The target is a YbaB/EbfC family nucleoid-associated protein from Nocardia.

Target sequence: MDQWKREGLLNANNGLRNQIEDLLDTFQRQQTRLAETYRQLEETRIRAESADRSVAATVDAGGVLTDLSLTPSALRKSPDELARAIVETVTQAAEHAREHQQKFVSPATEDLEEVADLSDLVPEVPDLRDIRTFLRGDRNPPQ

Starting nanobody, numbered sequentially rather than by an antibody scheme: EVQLVESGGGVVQPGGSLRLSCVASRIISNIDLMAWYRQTPGNQRDWLATIDNDGIAAYADSVKGRFTVSRDNAKNTVYLQMNSLRPEDTALYYCRDQNGEYWGQGTLVTVSS

Predicted complex (target, then binder):
Amino acid sequence: MDQWKREGLLNANNGLRNQIEDLLDTFQRQQTRLAETYRQLEETRIRAESADRSVAATVDAGGVLTDLSLTPSALRKSPDELARAIVETVTQAAEHAREHQQKFVSPATEDLEEVADLSDLVPEVPDLRDIRTFLRGDRNPPQ
Amino acid sequence: EVQLVESGGGVVQPGGSLRLSCVASRIISNIDLMAWYRQTPGNQRDWLATIDNDGIAAYADSVKGRFTVSRDNAKNTVYLQMNSLRPEDTALYYCRDQNGEYWGQGTLVTVSS
Repeated sequence: MDQWKREGLLNANNGLRNQIEDLLDTFQRQQTRLAETYRQLEETRIRAESADRSVAATVDAGGVLTDLSLTPSALRKSPDELARAIVETVTQAAEHAREHQQKFVSPATEDLEEVADLSDLVPEVPDLRDIRTFLRGDRNPPQ
Repeated sequence: EVQLVESGGGVVQPGGSLRLSCVASRIISNIDLMAWYRQTPGNQRDWLATIDNDGIAAYADSVKGRFTVSRDNAKNTVYLQMNSLRPEDTALYYCRDQNGEYWGQGTLVTVSS
């Protein structure tokens, strides 16, 4: 990486350097929040029960069945009745998981959209994507 | 913003049960996601459970089957029923608005013989 060009850009404007540092700090905080959110979703378990509480299903955040529980009263059902109760209960748990995930994830996505507009805040500065490409040694300037 | 007061902590033997309460300073029916967390000294807070206004609850896998979250919007209160308690459940327990930034002082649960 070309150190003298990077240093020159950072020294060209003290206001720009502070804004770049603030953007990097904001990006790192948002990445940390996203990682925590994904870990929480990975551990998530959502349970649903049949109307008579004889069948219970647990799914993960993606709606995949992770546990199925039957009471003795479930075993008094015919095989067809039991199968239908299981499918209905698993479907309900999966619907709950989808609704839960939408509520839980949406606020993090909005914060990332606010970070994307840095180039609008400092119009006299080259696009950061172009600076990043130049720092990587790509010498083909766009036309 | 919202003030939350946890209570119901105490000392209990392994295998015992405890019910925690969380009373809010504003109407919790306006708070879609309420959550329970716990923290041991020197560690970050661990998420345990979340419950929404429709009563749909999600749990961390580590406490699924032992802990149950519920809410009573008329009493402005969220509950955590903890069963089959183990010594590793010893911690300071917090409730919060999942999307909020404020933490209460928590309520201490000690599981020891």

All structures and binding outcomes here are computational estimates, and none has been measured.

Round 1 makes two mutations in the binder, L33->Q in CDR1 and A58->R in CDR2. Predicted affinity falls sharply relative to the starting design, which remains the baseline. L33 rests against target K103 and F104, and A58 against target I46 and H100, but the mutant cannot be placed reliably. Putting polar or charged groups into these packing sites may be costly, though the two effects cannot be separated.

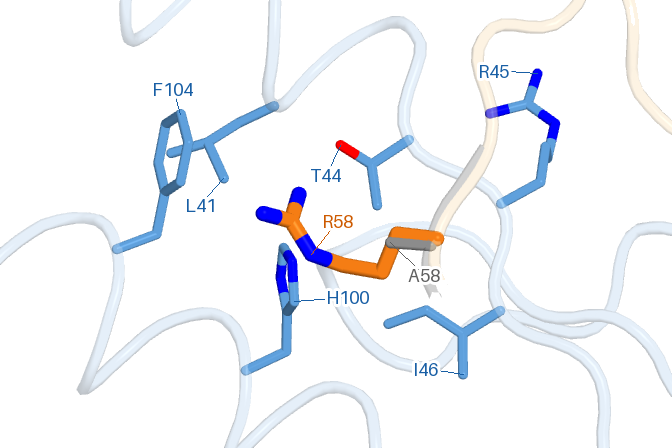
A58->R overlaid on the earlier pose near target T44, I46 and H100, with the old side chain gray, the new one orange and target residues blue. In every panel, a dashed line is a polar contact in that particular model; the description keeps to bonds found in a majority of the models.

Round 2 tries A57->I in CDR2, and the mutant is predicted to bind more tightly. Like alanine, isoleucine only grazes target R45, I46 and R47, while binder K64 stops packing against R45. These contacts do not explain the gain. A57->I joins the baseline.

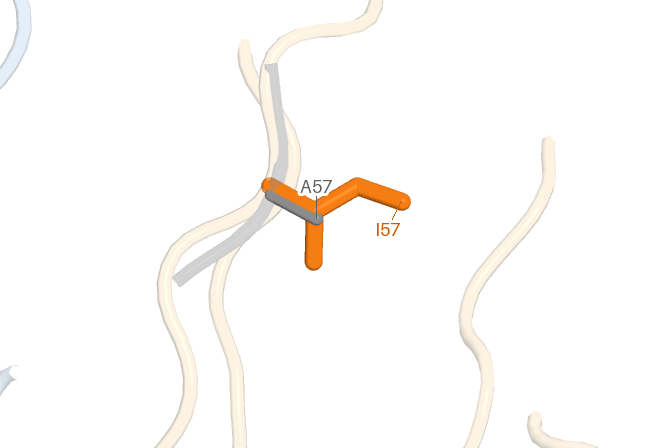
A57->I, with no target residue near enough to be drawn.

Round 3 introduces Y59->P in CDR2. The result is far inferior by the score and is dropped. The backbone of Y59 forms a hydrogen bond with the backbone of target R45, whereas the proline variant has no dependable pose. Proline lacks an amide hydrogen and restricts the shape of the chain, so it plausibly disrupts this pairing.

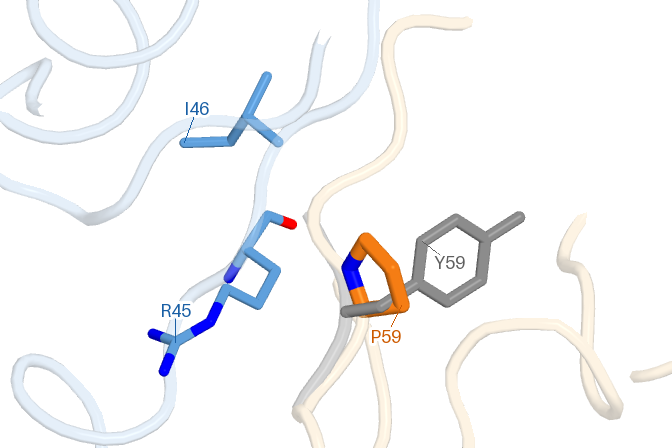
Y59->P overlaid on the earlier pose, beside target R45 and I46.

In round 4, the CDR2 mutation D54->Y lowers predicted affinity, so the baseline stands. Aspartate forms a salt bridge with target K103, which the neutral tyrosine hardly reaches. Other contacts shift too: binder A58 moves from target I46 and H100 to T44, and binder Y59 loses its backbone bond to target R45. A new hydrogen bond from binder T50 to target Q40 and a salt bridge from binder R96 to target E36 apparently fail to compensate.

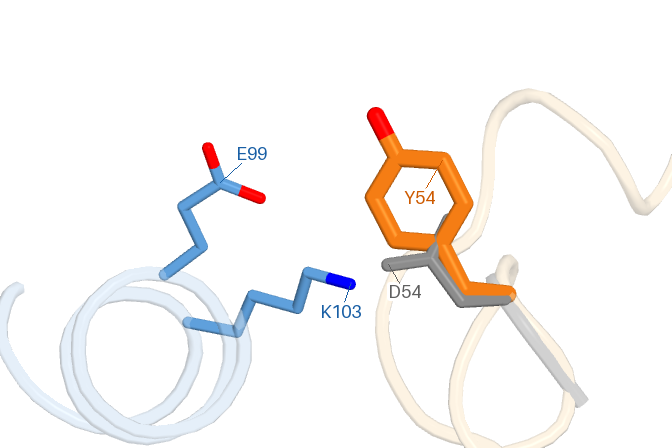
D54->Y near target E99 and K103, with the old binder overlaid on the new pose.

Round 5 combines T50->Y and D54->F, both in CDR2. The pair is predicted to bind much more weakly and is discarded. In the baseline, T50 lies against target H100 and D54 pairs with target K103; the mutant yields no trustworthy complex. Phenylalanine cannot keep that salt bridge, which may account for some of the loss, but the tyrosine's share is unknown.

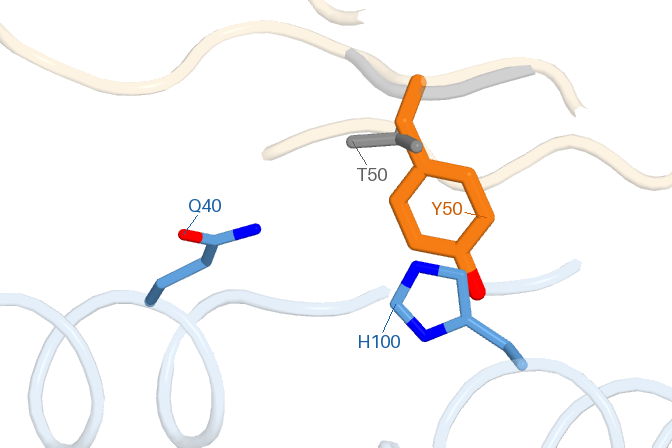
T50->Y superimposed on the earlier pose, with target Q40 and H100.

Round 6 changes CDR2 with D52->S and D54->P, and predicted affinity drops steeply. Both aspartates form salt bridges with target K103, and the model finds no convincing placement for the variant. Removing both negative charges beside this lysine is a likely cause, although proline could also distort the loop. Both aspartates stay in the baseline.

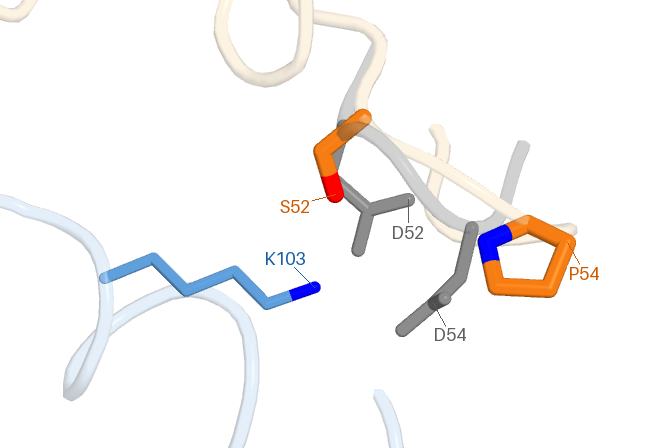
D52->S and D54->P set on the earlier pose, next to target K103.

Round 7 pairs T50->Y in CDR2 with N99->F in CDR3. By the score this design is greatly inferior, and neither mutation is kept. T50 contacts target H100, while N99 hydrogen-bonds to the backbone of target K103 and V105 and leans on V105. A phenylalanine side chain cannot make those bonds, but with no reliable structure for the mutant, neither change can be singled out.

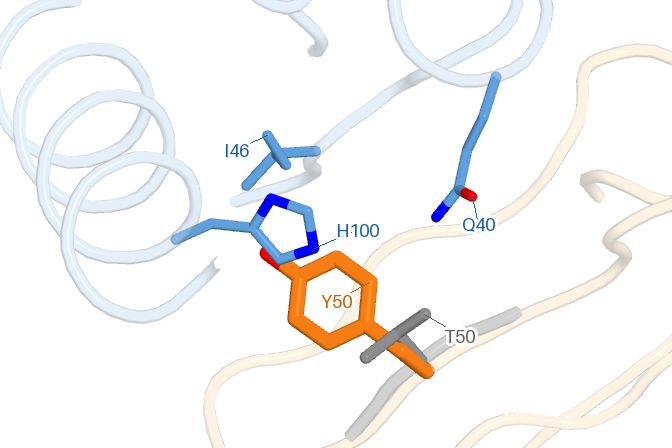
T50->Y overlaid on the earlier pose among target Q40, I46 and H100.

Round 8 makes the single mutation T50->R, and predicted affinity rises. Where threonine only packs against target H100, arginine hydrogen-bonds to target Q40, H100 and Q101 and lies against H100 and F104. Its long stem and hydrogen-donating tip seem well suited to this mix of rings and polar groups. Binder D52 and the backbone of binder I56 also gain hydrogen bonds to H100, and I56 now packs there, while binder Q98 loses its bond to Q40. T50->R is carried forward.

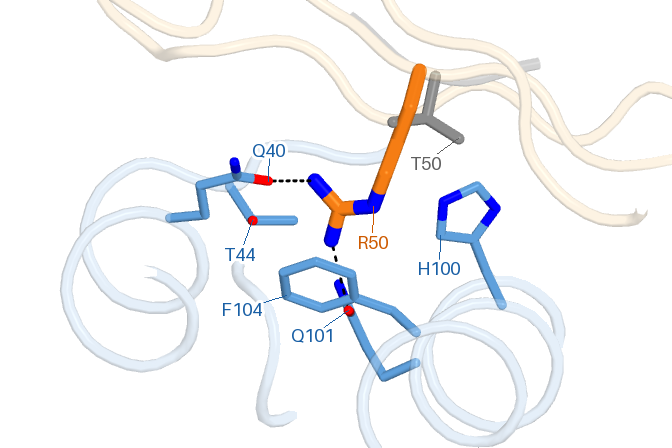
T50->R with target Q40, T44, H100, Q101 and F104.

Round 9 brings L33->M in CDR1 together with Y59->R in CDR2. The combination is superior by the score and becomes the baseline. Methionine, flexible and still nonpolar, covers target H100, K103 and F104 as leucine does. Arginine preserves the backbone bond to target R45, although it brings a positive charge close to target R47. Elsewhere, binder framework residue Y37 gains a hydrogen bond to target E36. Which mutation supplies the benefit is unresolved.

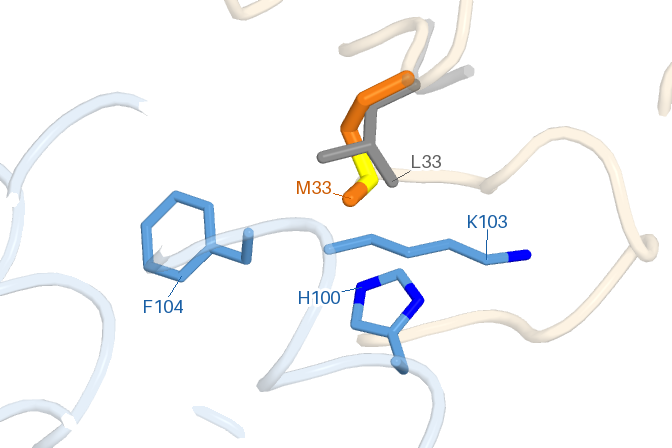
L33->M with target H100, K103 and F104.

Round 10 tests N53->L and I56->Y in CDR2. Predicted binding is far weaker, leaving the baseline unchanged. N53 hydrogen-bonds to target K103, and I56 sits against target H96 and H100, with its backbone bonded to H100. The mutant has no credible pose. Leucine gives up a polar group and tyrosine may fit poorly against the target helix, so either could be responsible.

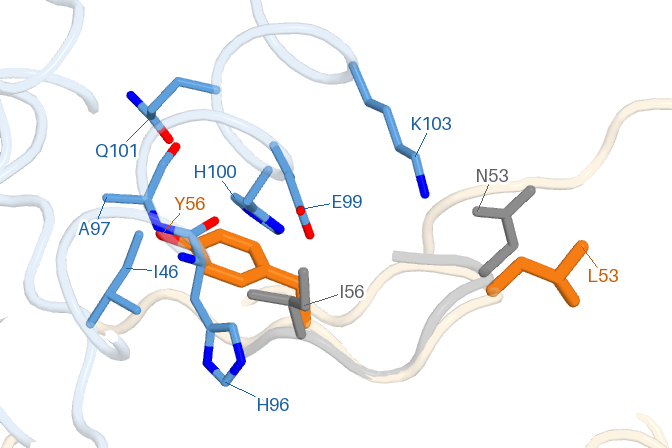
N53->L and I56->Y placed on the earlier pose near target H96, E99, H100 and K103.

Round 11 applies A58->I in CDR2 and N99->F in CDR3, with a large fall in predicted affinity. A58 nestles against target I46 and H100, and in this baseline N99 touches target P107. No reliable complex emerges for the variant, which is set aside. Together with round 1, this suggests limited room at position 58, but neither round isolates that position, and N99->F also appears in the loss of round 7.

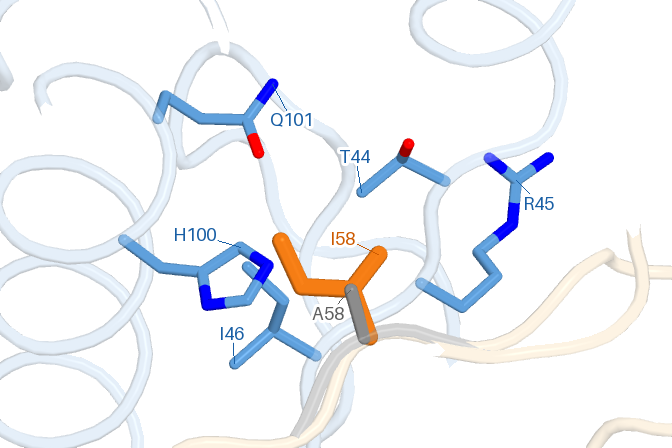
A58->I overlaid on the earlier pose, with target T44, R45, I46, H100 and Q101.

Round 12 makes I56->S alone. The mutant is predicted to bind much more weakly and is not retained. Isoleucine packs against target H96 and H100, while the serine variant cannot be positioned with confidence. Serine could in principle keep the backbone bond to H100, so the loss points to a need for a nonpolar side chain of suitable shape against these histidines.

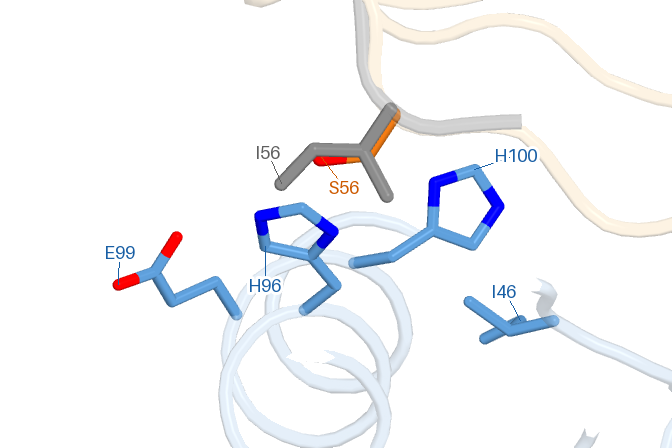
I56->S set on the earlier pose beside target I46, H96, E99 and H100.

In round 13, I57->V leaves predicted affinity about the same. Both side chains merely brush target R45 and I46, so trimming a carbon from this CDR2 residue appears to alter little at the interface. The baseline keeps isoleucine.

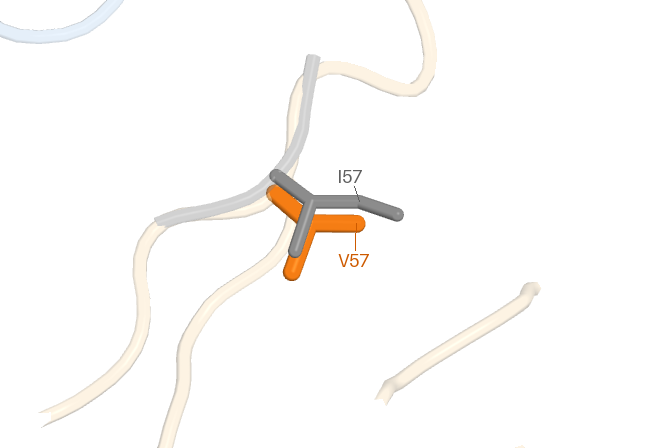
I57->V, with no target residue close enough to show.

Round 14 substitutes R50->Y, which proves far inferior by the score. In the current baseline, arginine hydrogen-bonds to target Q40, T44, H100 and Q101. Tyrosine keeps the bonds to T44 and H100 and the packing against H100 and F104, but misses both glutamines. Binder D52 also loses its packing against target K103, binder N53 its bond to K103, and binder I56 its backbone bond to H100, although binder D32 gains a salt bridge with K103. Arginine stays, and its wider polar network is the likely advantage.

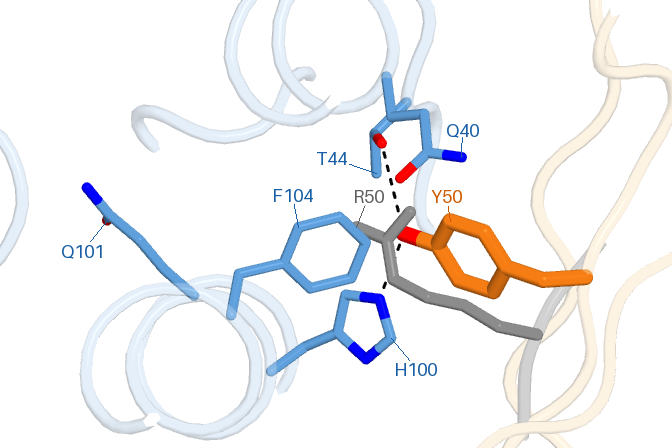
R50->Y with target Q40, T44, H100, Q101 and F104.

Round 15 joins R50->H with I56->Y, and predicted affinity falls a long way. Histidine still bonds to target H100 and packs against H100 and F104, but lacks the bonds to target Q40, T44 and Q101, perhaps because it is shorter. Tyrosine at position 56 keeps contact with target H96 while losing both the packing and the backbone bond at H100. The bond from binder Y37 to target E36 also disappears. Either mutation may contribute, and the baseline holds.

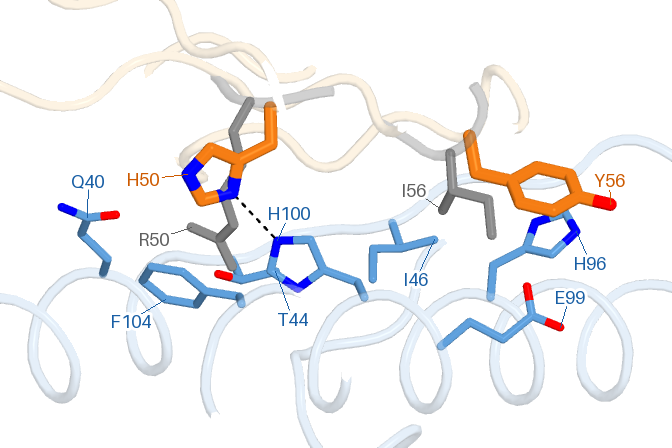
R50->H and I56->Y among target Q40, T44, H96, H100 and F104.

Round 16 tries D54->Y on the current baseline. The mutant is predicted to bind far more weakly and is rejected. D54 again forms a salt bridge with target K103, and this time the tyrosine variant has no dependable pose. The direction agrees with round 4, supporting the inference that the negative charge matters here.

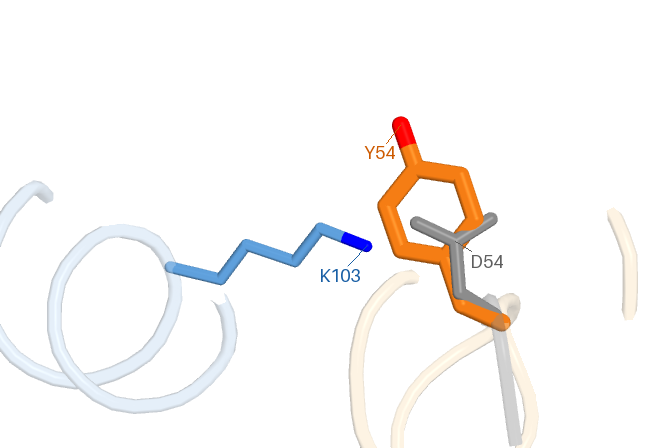
D54->Y superimposed on the earlier pose, beside target K103.

The best design overall is the baseline from round 9, carrying L33->M, T50->R, A57->I and Y59->R. It is far superior to the starting nanobody by the score, and its interface is predicted with confidence.

Final sequence: EVQLVESGGGVVQPGGSLRLSCVASRIISNIDMMAWYRQTPGNQRDWLARIDNDGIIARADSVKGRFTVSRDNAKNTVYLQMNSLRPEDTALYYCRDQNGEYWGQGTLVTVSS

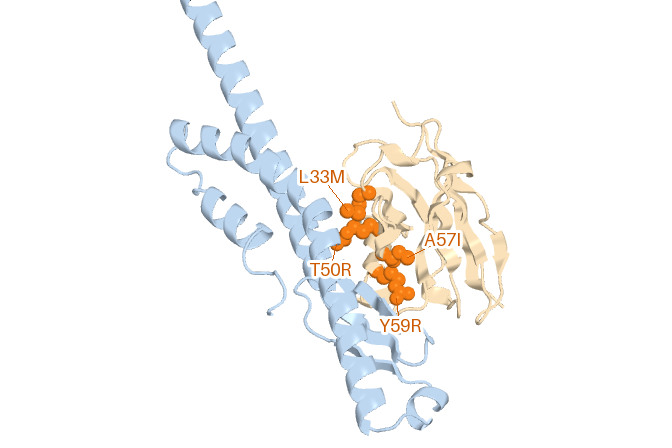
The whole final complex, with the target pale blue, the binder pale orange and the side chains that differ from the start as orange spheres.

The predictions favor a binder that holds the target helix around H100, K103 and F104 mainly through CDR2. At binder position 50 they prefer arginine, which packs against the rings while reaching target Q40, T44 and Q101. Target K103 is best served by acidic and polar partners: binder D52, N53 and D54, with the clearest evidence for D54. Binder position 56 favors the branched, nonpolar isoleucine against target H96 and H100, and a nonpolar leucine or methionine suits position 33.

Along the target strand, the favored design keeps a small alanine at binder position 58 against target I46, a backbone hydrogen bond from position 59 to target R45, and a salt bridge from binder D61 to R45. Binder framework residues Y37 and W47 add hydrogen bonding and packing around target Q40. Isoleucine and valine serve about equally at binder position 57, despite little contact.

The predictions argue against proline at 59, serine at 56, and tyrosine in place of R50 or D54. Larger side chains at 58, tyrosine at 56 and phenylalanine at 99 also look unfavorable, though that evidence comes only from paired mutations.